# Side-chain replacements in an antibody Fv against a bacterial monooxygenase family protein

Target, an antibiotic biosynthesis monooxygenase family protein from Actinomycetes: MRRRVVDEEEMPVVVFVNKLILTGSPEELEAAYAEVAEFMLTQPGLVRFQFVRSLEHPEVYFNIAEWEDKESLDRSLADPEFHARVSRVFPLIKGDPHVTTVIQRGAPAQV

Starting Fv: VH: QVQLQQPGAELVKPGASVKLSCKASGYISEFDKIHWVKQRPGHGLEWIGEISPSSGITNYNEKIQKKATLTADKSSSTAFMQLSSLTSEDSAVYYCARENFFEYLDVWGAGTTVTVSS VL: DILLTQSPAILSVSPGERVSFSCRASQSIYRQLHWYQQRTNGSPRLLIKYASQLESGIPSRFSGSGSGTDFTLSINSVESEDIANYYCQQFLALPVTFGSGTKLEIK

A model of the two together, with the target as the first chain:
């Protein structure tokens, strides 16, 4: 099962992790981000994403997105449609984006 | 802290080409882009184009006669703009500027003064 | 192209006065407007990002406001070091465009 064993030699997975600290309205951020996510879901190479909010610090959000490879992420970030949508998000947050590699992956056995 | 270093001046003849450099010192993110901006004496700022050094992707100002070719050398943290077929109208200061991930130009070079003289 | 119209072309004020710079966009650009200062013989310097967010290291006498199409940069008490040209700039759409600038003079 390939998801339990990463084949880094053929298709090195990357994970985009961005910590967002809200400086505007949470309703406005979540609406603007949904439009970014709509675009990203059409992109070849996106595996999955989660846009999550801290339970203890409700001004803190994370976007966690797994991509099949670096090239797929780069192409999507360079798309004019990404820019058009994300420009509505940037004034609402202070962010800390990172492109990461998977060091360890696991899942419990089912049952 | 990021700084962008540009040579101070270039004197060139009409019809020639020149290659301007913009060397980044300090940390440059893979998300950063380098923009080039022209300013003729007594004039405002005119956007020429941008390049992503990490991907090589470029965008140019399509409303202006294309005179510029943007390239980047990731290993030396240097962006380049080549200007071709120079005329006196190309005499200007050319700035490079860094766009960060949040899409604003927070670092500017000191500019290169290009003088086209017969 | 998104046109940015700055007015007036020249502002002439006395030290300590409040001054305001106008920038108007040809279409809504939401908050995606940035302000730059360029002193004589200097390169542009970012003052305000996203219409109202003060850049780190910029004196608090500078402020920005507006959204949509109408934007204002203000200096609440002008100092002699503020003699410069001021440009607005939009990033919503390519091509990136700048306003024509407003020159601040101290009399």
């Amino acid at each position: 099962m390939r998801r339990r064993v990463v084949d880094e030699e053929e298709m090195p997975v990357v994970v985009f992790v961005n910590k967002l600290i809200l400086t505007g309205s949470p309703e406005e951020l979540e609406a603007a981000y949904a439009e970014v996510a709509e675009f990203m879901l059409t992109q070849p190479g996106l595996v999955r994403f989660q846009f999550v909010r801290s339970l203890e610090h409700p001004e803190v959000y994370f976007n966690i997105a797994e991509w099949e490879d670096k090239e797929s992420l780069d192409r999507s970030l360079a798309d004019p449609e990404f820019h058009a949508r994300v420009s509505r998000v940037f004034p609402l947050i202070k962010g800390d984006p990172h492109v990461t590699t998977v060091i360890q992956r696991g899942a419990p056995a089912q049952v | 802290q990021v700084q962008l270093q540009q040579p101070g001046a270039e004197l060139v003849k009409p019809g020639a080409s020149v290659k301007l450099s913009c060397k980044a010192s300090g940390y440059i993110s893979e998300f950063d882009k380098i923009h080039w901006v022209k300013q003729r004496p007594g004039h405002g700022l005119e956007w020429i184009g941008e390049i992503s050094p990490s991907s090589g992707i470029t965008n140019y100002n399509e409303k202006i006669q294309k005179k510029a070719t943007l390239t980047a050398d990731k290993s030396s943290s240097t962006a380049f703009m080549q200007l071709s077929s120079l005329t006196s109208e190309d005499s200007a200061v050319y700035y490079c500027a860094r766009e960060n991930f949040f899409e604003y130009l927070d670092v500017w070079g000191a500019g290169t003064t290009v003088t086209v003289s017969s | 192209d998104i046109l940015l119209t700055q007015s007036p072309a020249i502002l002439s004020v006395s030290p300590g006065e409040r001054v305001s710079f106008s920038c108007r966009a040809s279409q809504s650009i939401y908050r995606q407007l940035h302000w730059y200062q360029q002193r004589t013989n200097g390169s542009p310097r970012l003052l305000i990002k996203y219409a109202s967010q003060l850049e780190s290291g910029i004196p608090s006498r500078f402020s920005g406001s507006g959204s949509g199409t109408d934007f204002t940069l203000s200096i609440n008490s002008v100092e002699s070091e503020d003699i410069a040209n001021y440009y607005c700039q939009q990033f919503l759409a390519l091509p990136v465009t700048f306003g024509s600038g407003t020159k601040l003079e101290i009399k």

The site spans a helical surface, including Ala78, His83, Phe90 and Pro91, and neighbouring strands bearing Phe16, Pro97 and Val99. Glu28, Lys70 and Asp74 supply charges. Target residues carry no prefix; H: and L: mark the antibody's heavy and light chains, each numbered sequentially.

All structures and outcomes are computed predictions, untested by experiment. Each candidate is built on, and compared with, the template, the best design so far.

## L:L92G

L:Leu92, in CDR-L3, hydrogen-bonds to His83 through its backbone. With glycine here, the modelled interface improves greatly, and this candidate becomes the template.

L:Gly92 only grazes His83, Ala84 and Ser87, but L:Tyr30 gains contacts with Glu28 and Pro91, and H:Ser55 reaches Asp74. Less bulk or a more flexible backbone may let the Fv settle against the helix.

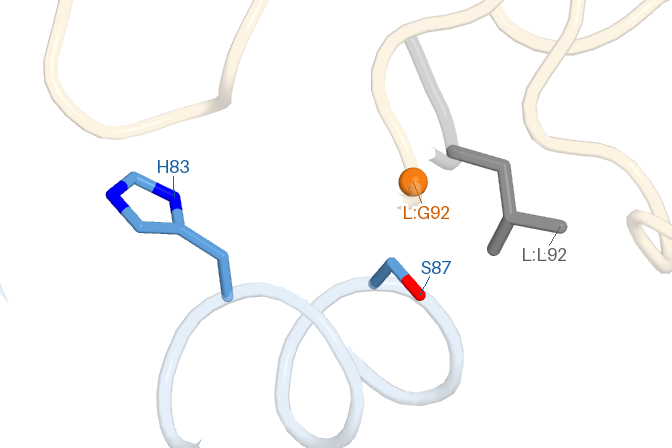
L:L92G beside His83 and Ser87, with the old side chain gray, the new residue orange and target residues blue. Each close-up shows one of several predicted models, with close polar atoms joined by dashes; only those that persist from model to model count as bonds in the text.

## H:E30L/L:Y30D

H:Glu30 forms a salt bridge with Lys70, while L:Tyr30 hydrogen-bonds to Glu28 and rests against Arg88 and Pro91. The candidate ranks far worse.

No reliable pose emerges. Leucine cannot pair with Lys70, and aspartate would bring negative charge near Glu28; either could be responsible.

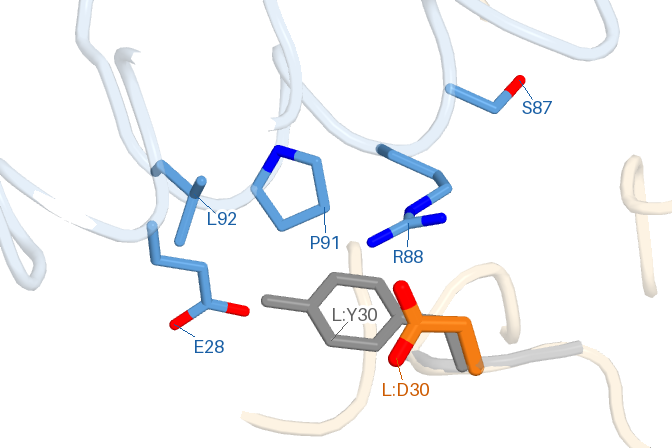
L:Y30D with Glu28, Arg88 and Pro91.

## H:S52F

H:Ser52, in CDR-H2, has no lasting contact with the target. Phenylalanine is superior by the score and is carried forward.

The ring lies against Ala78, and H:Phe101 gains Phe82. This added nonpolar contact plausibly helps.

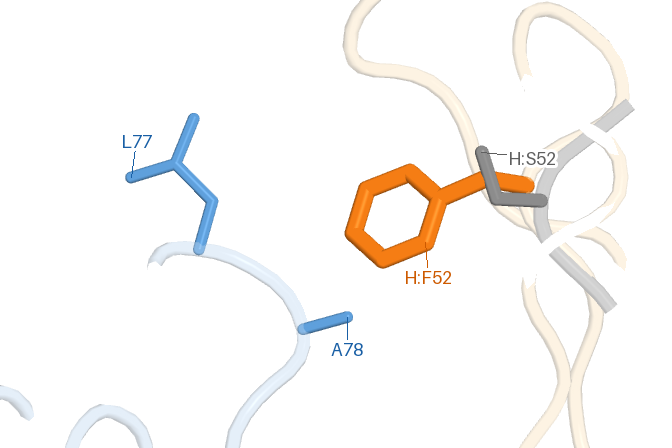
H:S52F near Leu77 and Ala78.

## H:F52N/L:Y30F

H:Phe52 covers Ala78, and L:Tyr30 contacts Glu28, Arg88 and Pro91. Replacing both makes the modelled interface deteriorate.

Asparagine finds no stable partner, L:Phe30 keeps Arg88 and Pro91 but loses Glu28, and H:Phe101 leaves Phe82. The cost cannot be assigned to either replacement.

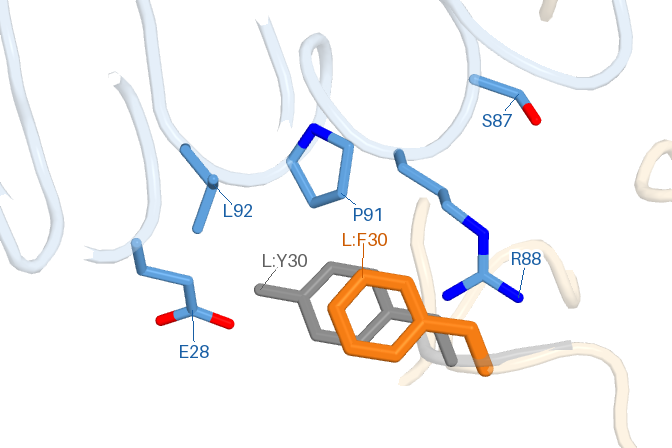
L:Y30F with Glu28, Arg88 and Pro91.

## H:F52D

Aspartate alone now replaces the ring over Ala78. The result is markedly inferior by the score.

H:Asp52 makes no persistent contact, H:Ser55 and H:Ile57 lose Asp74, and H:Glu30 comes close to that like-charged residue. Extra negative charge probably suits this acidic neighbourhood poorly.

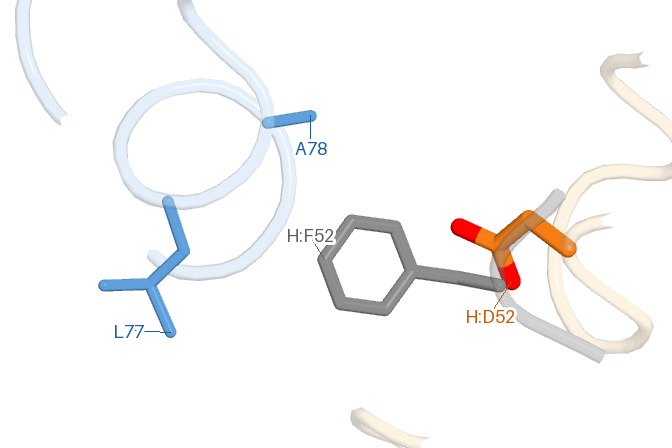
H:F52D near Leu77 and Ala78.

## H:F31W

H:Phe31, in CDR-H1, nestles among Phe16, Leu77, Pro97, His98 and Val99. Tryptophan ranks far worse.

It retains Phe16, Leu77 and Val99 but loses Pro97 and His98, while H:Glu30 slips off Val99. The larger ring appears to fit this hydrophobic patch badly.

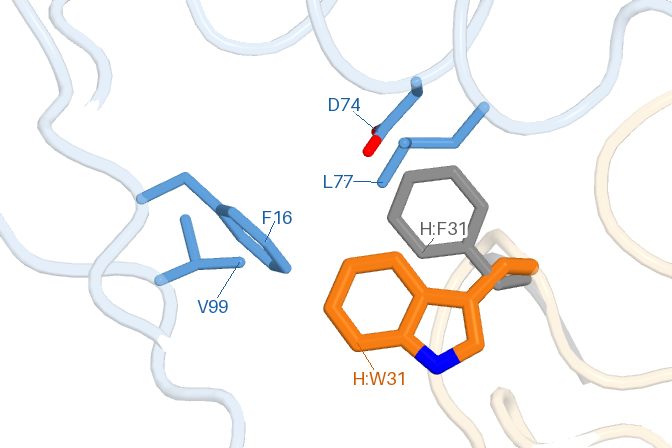
H:F31W with Phe16, Leu77 and Val99, the old binder superimposed on the new pose.

## H:E103Q/L:Y30F/L:V96L

H:Glu103 hydrogen-bonds to His83 and touches Phe90. L:Tyr30 still contacts Glu28, Arg88 and Pro91, whereas L:Val96 has no regular partner. The modelled interface improves, and all three replacements enter the template.

H:Gln103 hydrogen-bonds to both the side chain and backbone of His83 and lies against Ser87 and Phe90. Its amide can donate hydrogen bonds, which a carboxylate cannot. L:Phe30 rests on Pro91 and Leu92, L:Leu96 brushes His83, and H:Asn59 gains Pro80, although H:Phe101 loses Phe82. The benefit belongs to the combination.

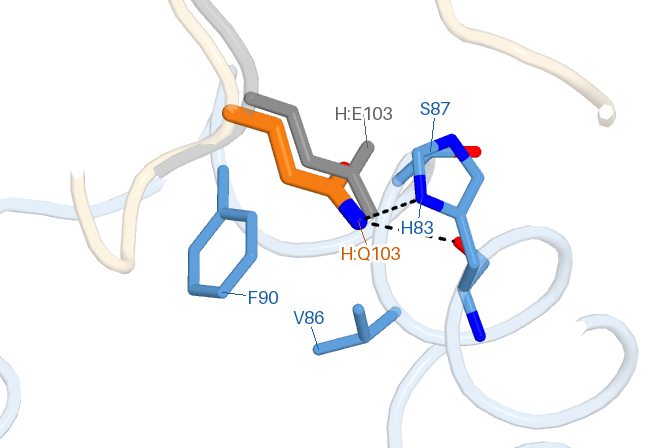
H:E103Q with His83, Ser87 and Phe90.

## L:R31K

L:Arg31 forms a salt bridge with Glu28 and leans on Pro91. Lysine leaves the ranking essentially unchanged, so arginine stays.

Only the Pro91 contact survives, suggesting that this salt bridge contributes little.

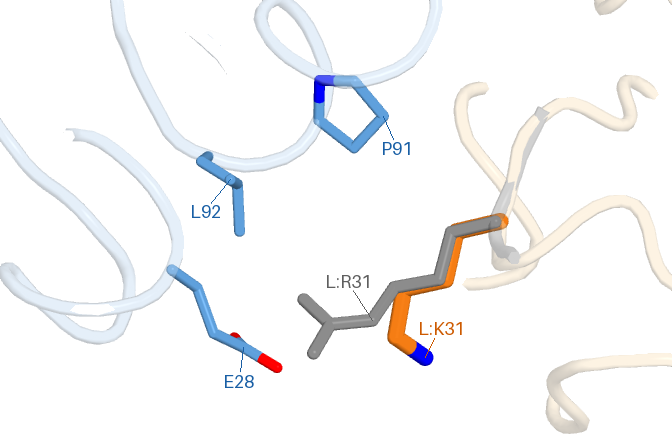
L:R31K with Glu28, Pro91 and Leu92.

## H:E99T/L:E55D

H:Glu99, in CDR-H3, just reaches His83; L:Glu55, in CDR-L2, has no consistent target contact. This candidate ranks better and becomes the template.

Neither new residue holds a contact with the target. H:Phe101 regains Phe82, while H:Lys33 loses its hydrogen bond to His83 and L:Arg31 its salt bridge to Glu28. The contacts do not clearly explain the gain, which may be indirect.

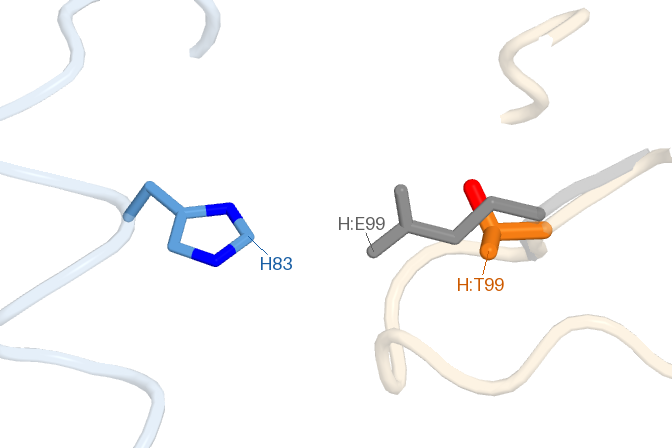
H:E99T near His83.

## H:S55G

H:Ser55 lies against Asp74. Glycine is about equal by the score, and the template keeps serine.

The contact disappears, so it seems dispensable.

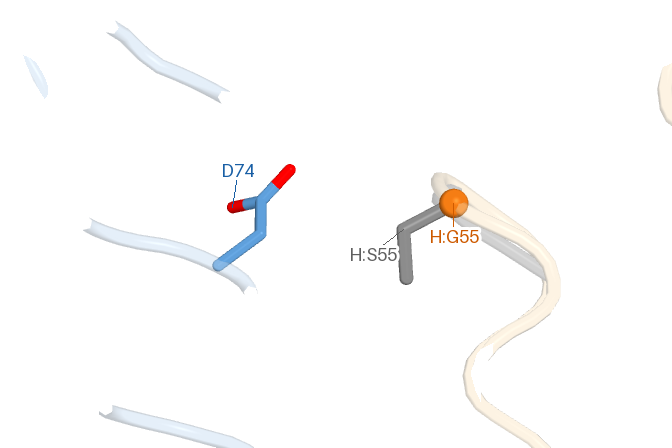
H:S55G near Asp74.

## H:F52N

Asparagine again replaces the ring on Ala78, this time alone. The modelled interface holds level, and phenylalanine remains.

H:Asn52 has no lasting contact, so covering Ala78 from here appears optional in this template. The earlier gain from phenylalanine may have depended on its background.

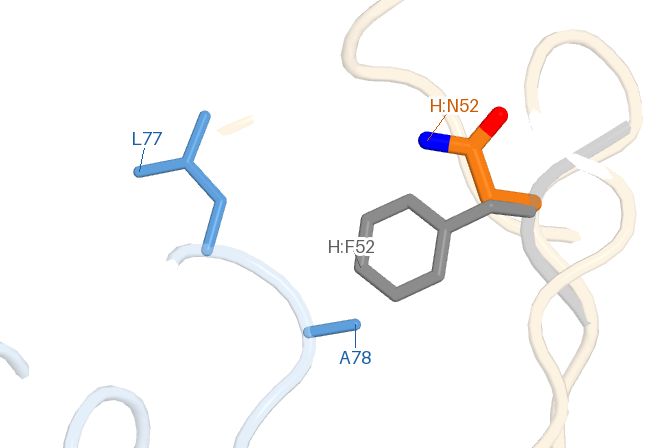
H:F52N near Leu77 and Ala78.

## H:E30F/H:F31I

H:Glu30 pairs with Lys70 and touches Val99, beside H:Phe31 in its hydrophobic patch. The modelled interface deteriorates sharply.

H:Phe30 still touches Lys70 and Val99, and its backbone hydrogen-bonds to Lys70, but the salt bridge is gone. H:Ile31 reaches only Phe16 and Pro97. New hydrogen bonds from H:Ser54 to Lys70 and H:Ser55 to Asp74 apparently cannot offset the combined losses.

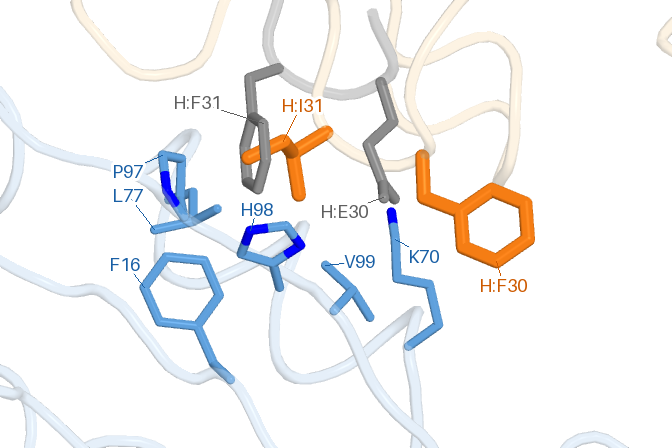
H:E30F/H:F31I with Phe16, Lys70, Pro97 and Val99.

## H:E30D/H:F31Y/H:F101L

H:Glu30 and H:Phe31 start from those same contacts, and H:Phe101 lies against Phe16, Phe82, Phe90 and Pro97. The candidate is inferior by the score.

Aspartate preserves the Lys70 salt bridge, but H:Tyr31 keeps only Val99 and H:Leu101 only Pro97. H:Phe102 also loses Gly95 and Pro97. Eroded aromatic packing is the likely cause, though no replacement is isolated.

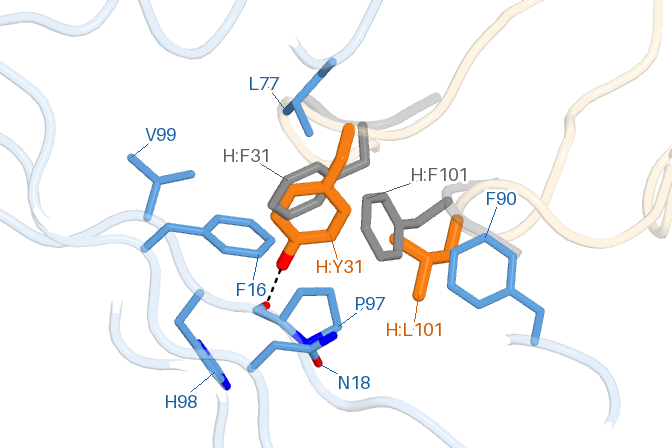
H:F31Y/H:F101L with Phe16, Phe90, Pro97 and Val99.

## L:L96P

L:Leu96, in CDR-L3, makes only glancing contact with His83. Proline ranks worse.

That contact vanishes, L:Phe91 shifts its packing from Ser87 to His83, and H:Asn59 loses Pro80. Proline's constrained backbone may reshape the loop.

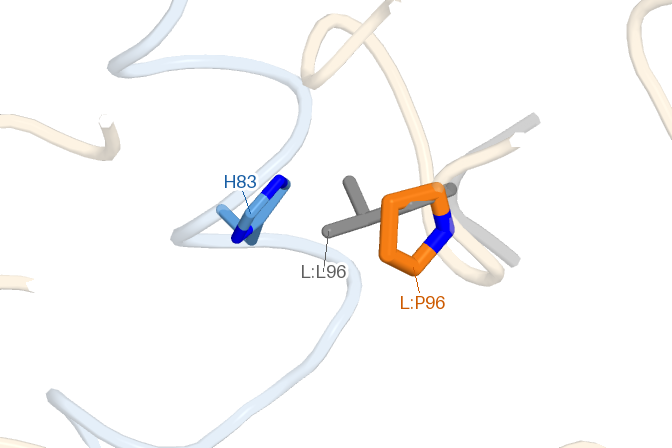
L:L96P near His83.

## H:F52I

Isoleucine replaces H:Phe52, which rests on Ala78. The ranking is much the same, and the template stands.

H:Ile52 also touches Ala78, so this contact needs no aromatic ring.

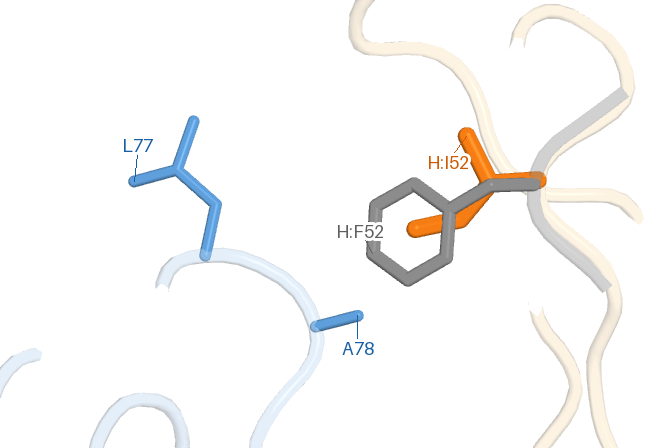
H:F52I near Leu77 and Ala78.

## The resulting design

The best design carries H:S52F/H:E99T/H:E103Q and L:Y30F/L:E55D/L:L92G/L:V96L. It ranks far better than the starting Fv, and its interface is predicted with confidence.

Final Fv: VH: QVQLQQPGAELVKPGASVKLSCKASGYISEFDKIHWVKQRPGHGLEWIGEIFPSSGITNYNEKIQKKATLTADKSSSTAFMQLSSLTSEDSAVYYCARTNFFQYLDVWGAGTTVTVSS VL: DILLTQSPAILSVSPGERVSFSCRASQSIFRQLHWYQQRTNGSPRLLIKYASQLDSGIPSRFSGSGSGTDFTLSINSVESEDIANYYCQQFGALPLTFGSGTKLEIK

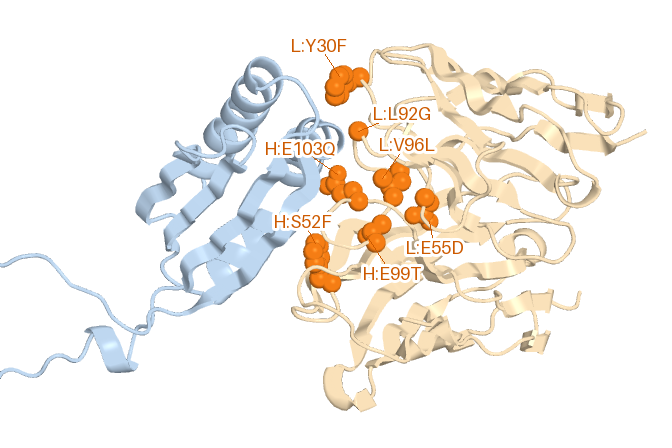
The final complex, with the target pale blue, the binder pale orange and side chains that differ from the start as orange spheres.

## What the target asks of a binder

The predictions favor phenylalanines over the hydrophobic surface formed by Phe16, Leu77, Phe82, Phe90, Pro97 and Val99. H:Phe31, H:Phe101 and H:Phe102 provide this core. Every candidate altering H:Phe31 ranks worse, although only tryptophan is tested alone. An acidic residue at H:30, facing Lys70, also appears worth keeping.

Along the helix bearing His83 and Ser87, the predictions favor glycine at L:92, whose backbone hydrogen-bonds to Ser87 in the final model, and leucine over proline at L:96. Glutamine at H:103 and phenylalanine at L:30, beside Pro91, are supported as parts of a combination, as are threonine at H:99 and aspartate at L:55.

The edges are more forgiving. In the final template, H:52 accepts phenylalanine, isoleucine or asparagine, and neither the H:Ser55 contact nor the Glu28 salt bridge seems essential. The predictions chiefly discourage aspartate at H:52, leucine at L:92 and disturbance of the aromatic core.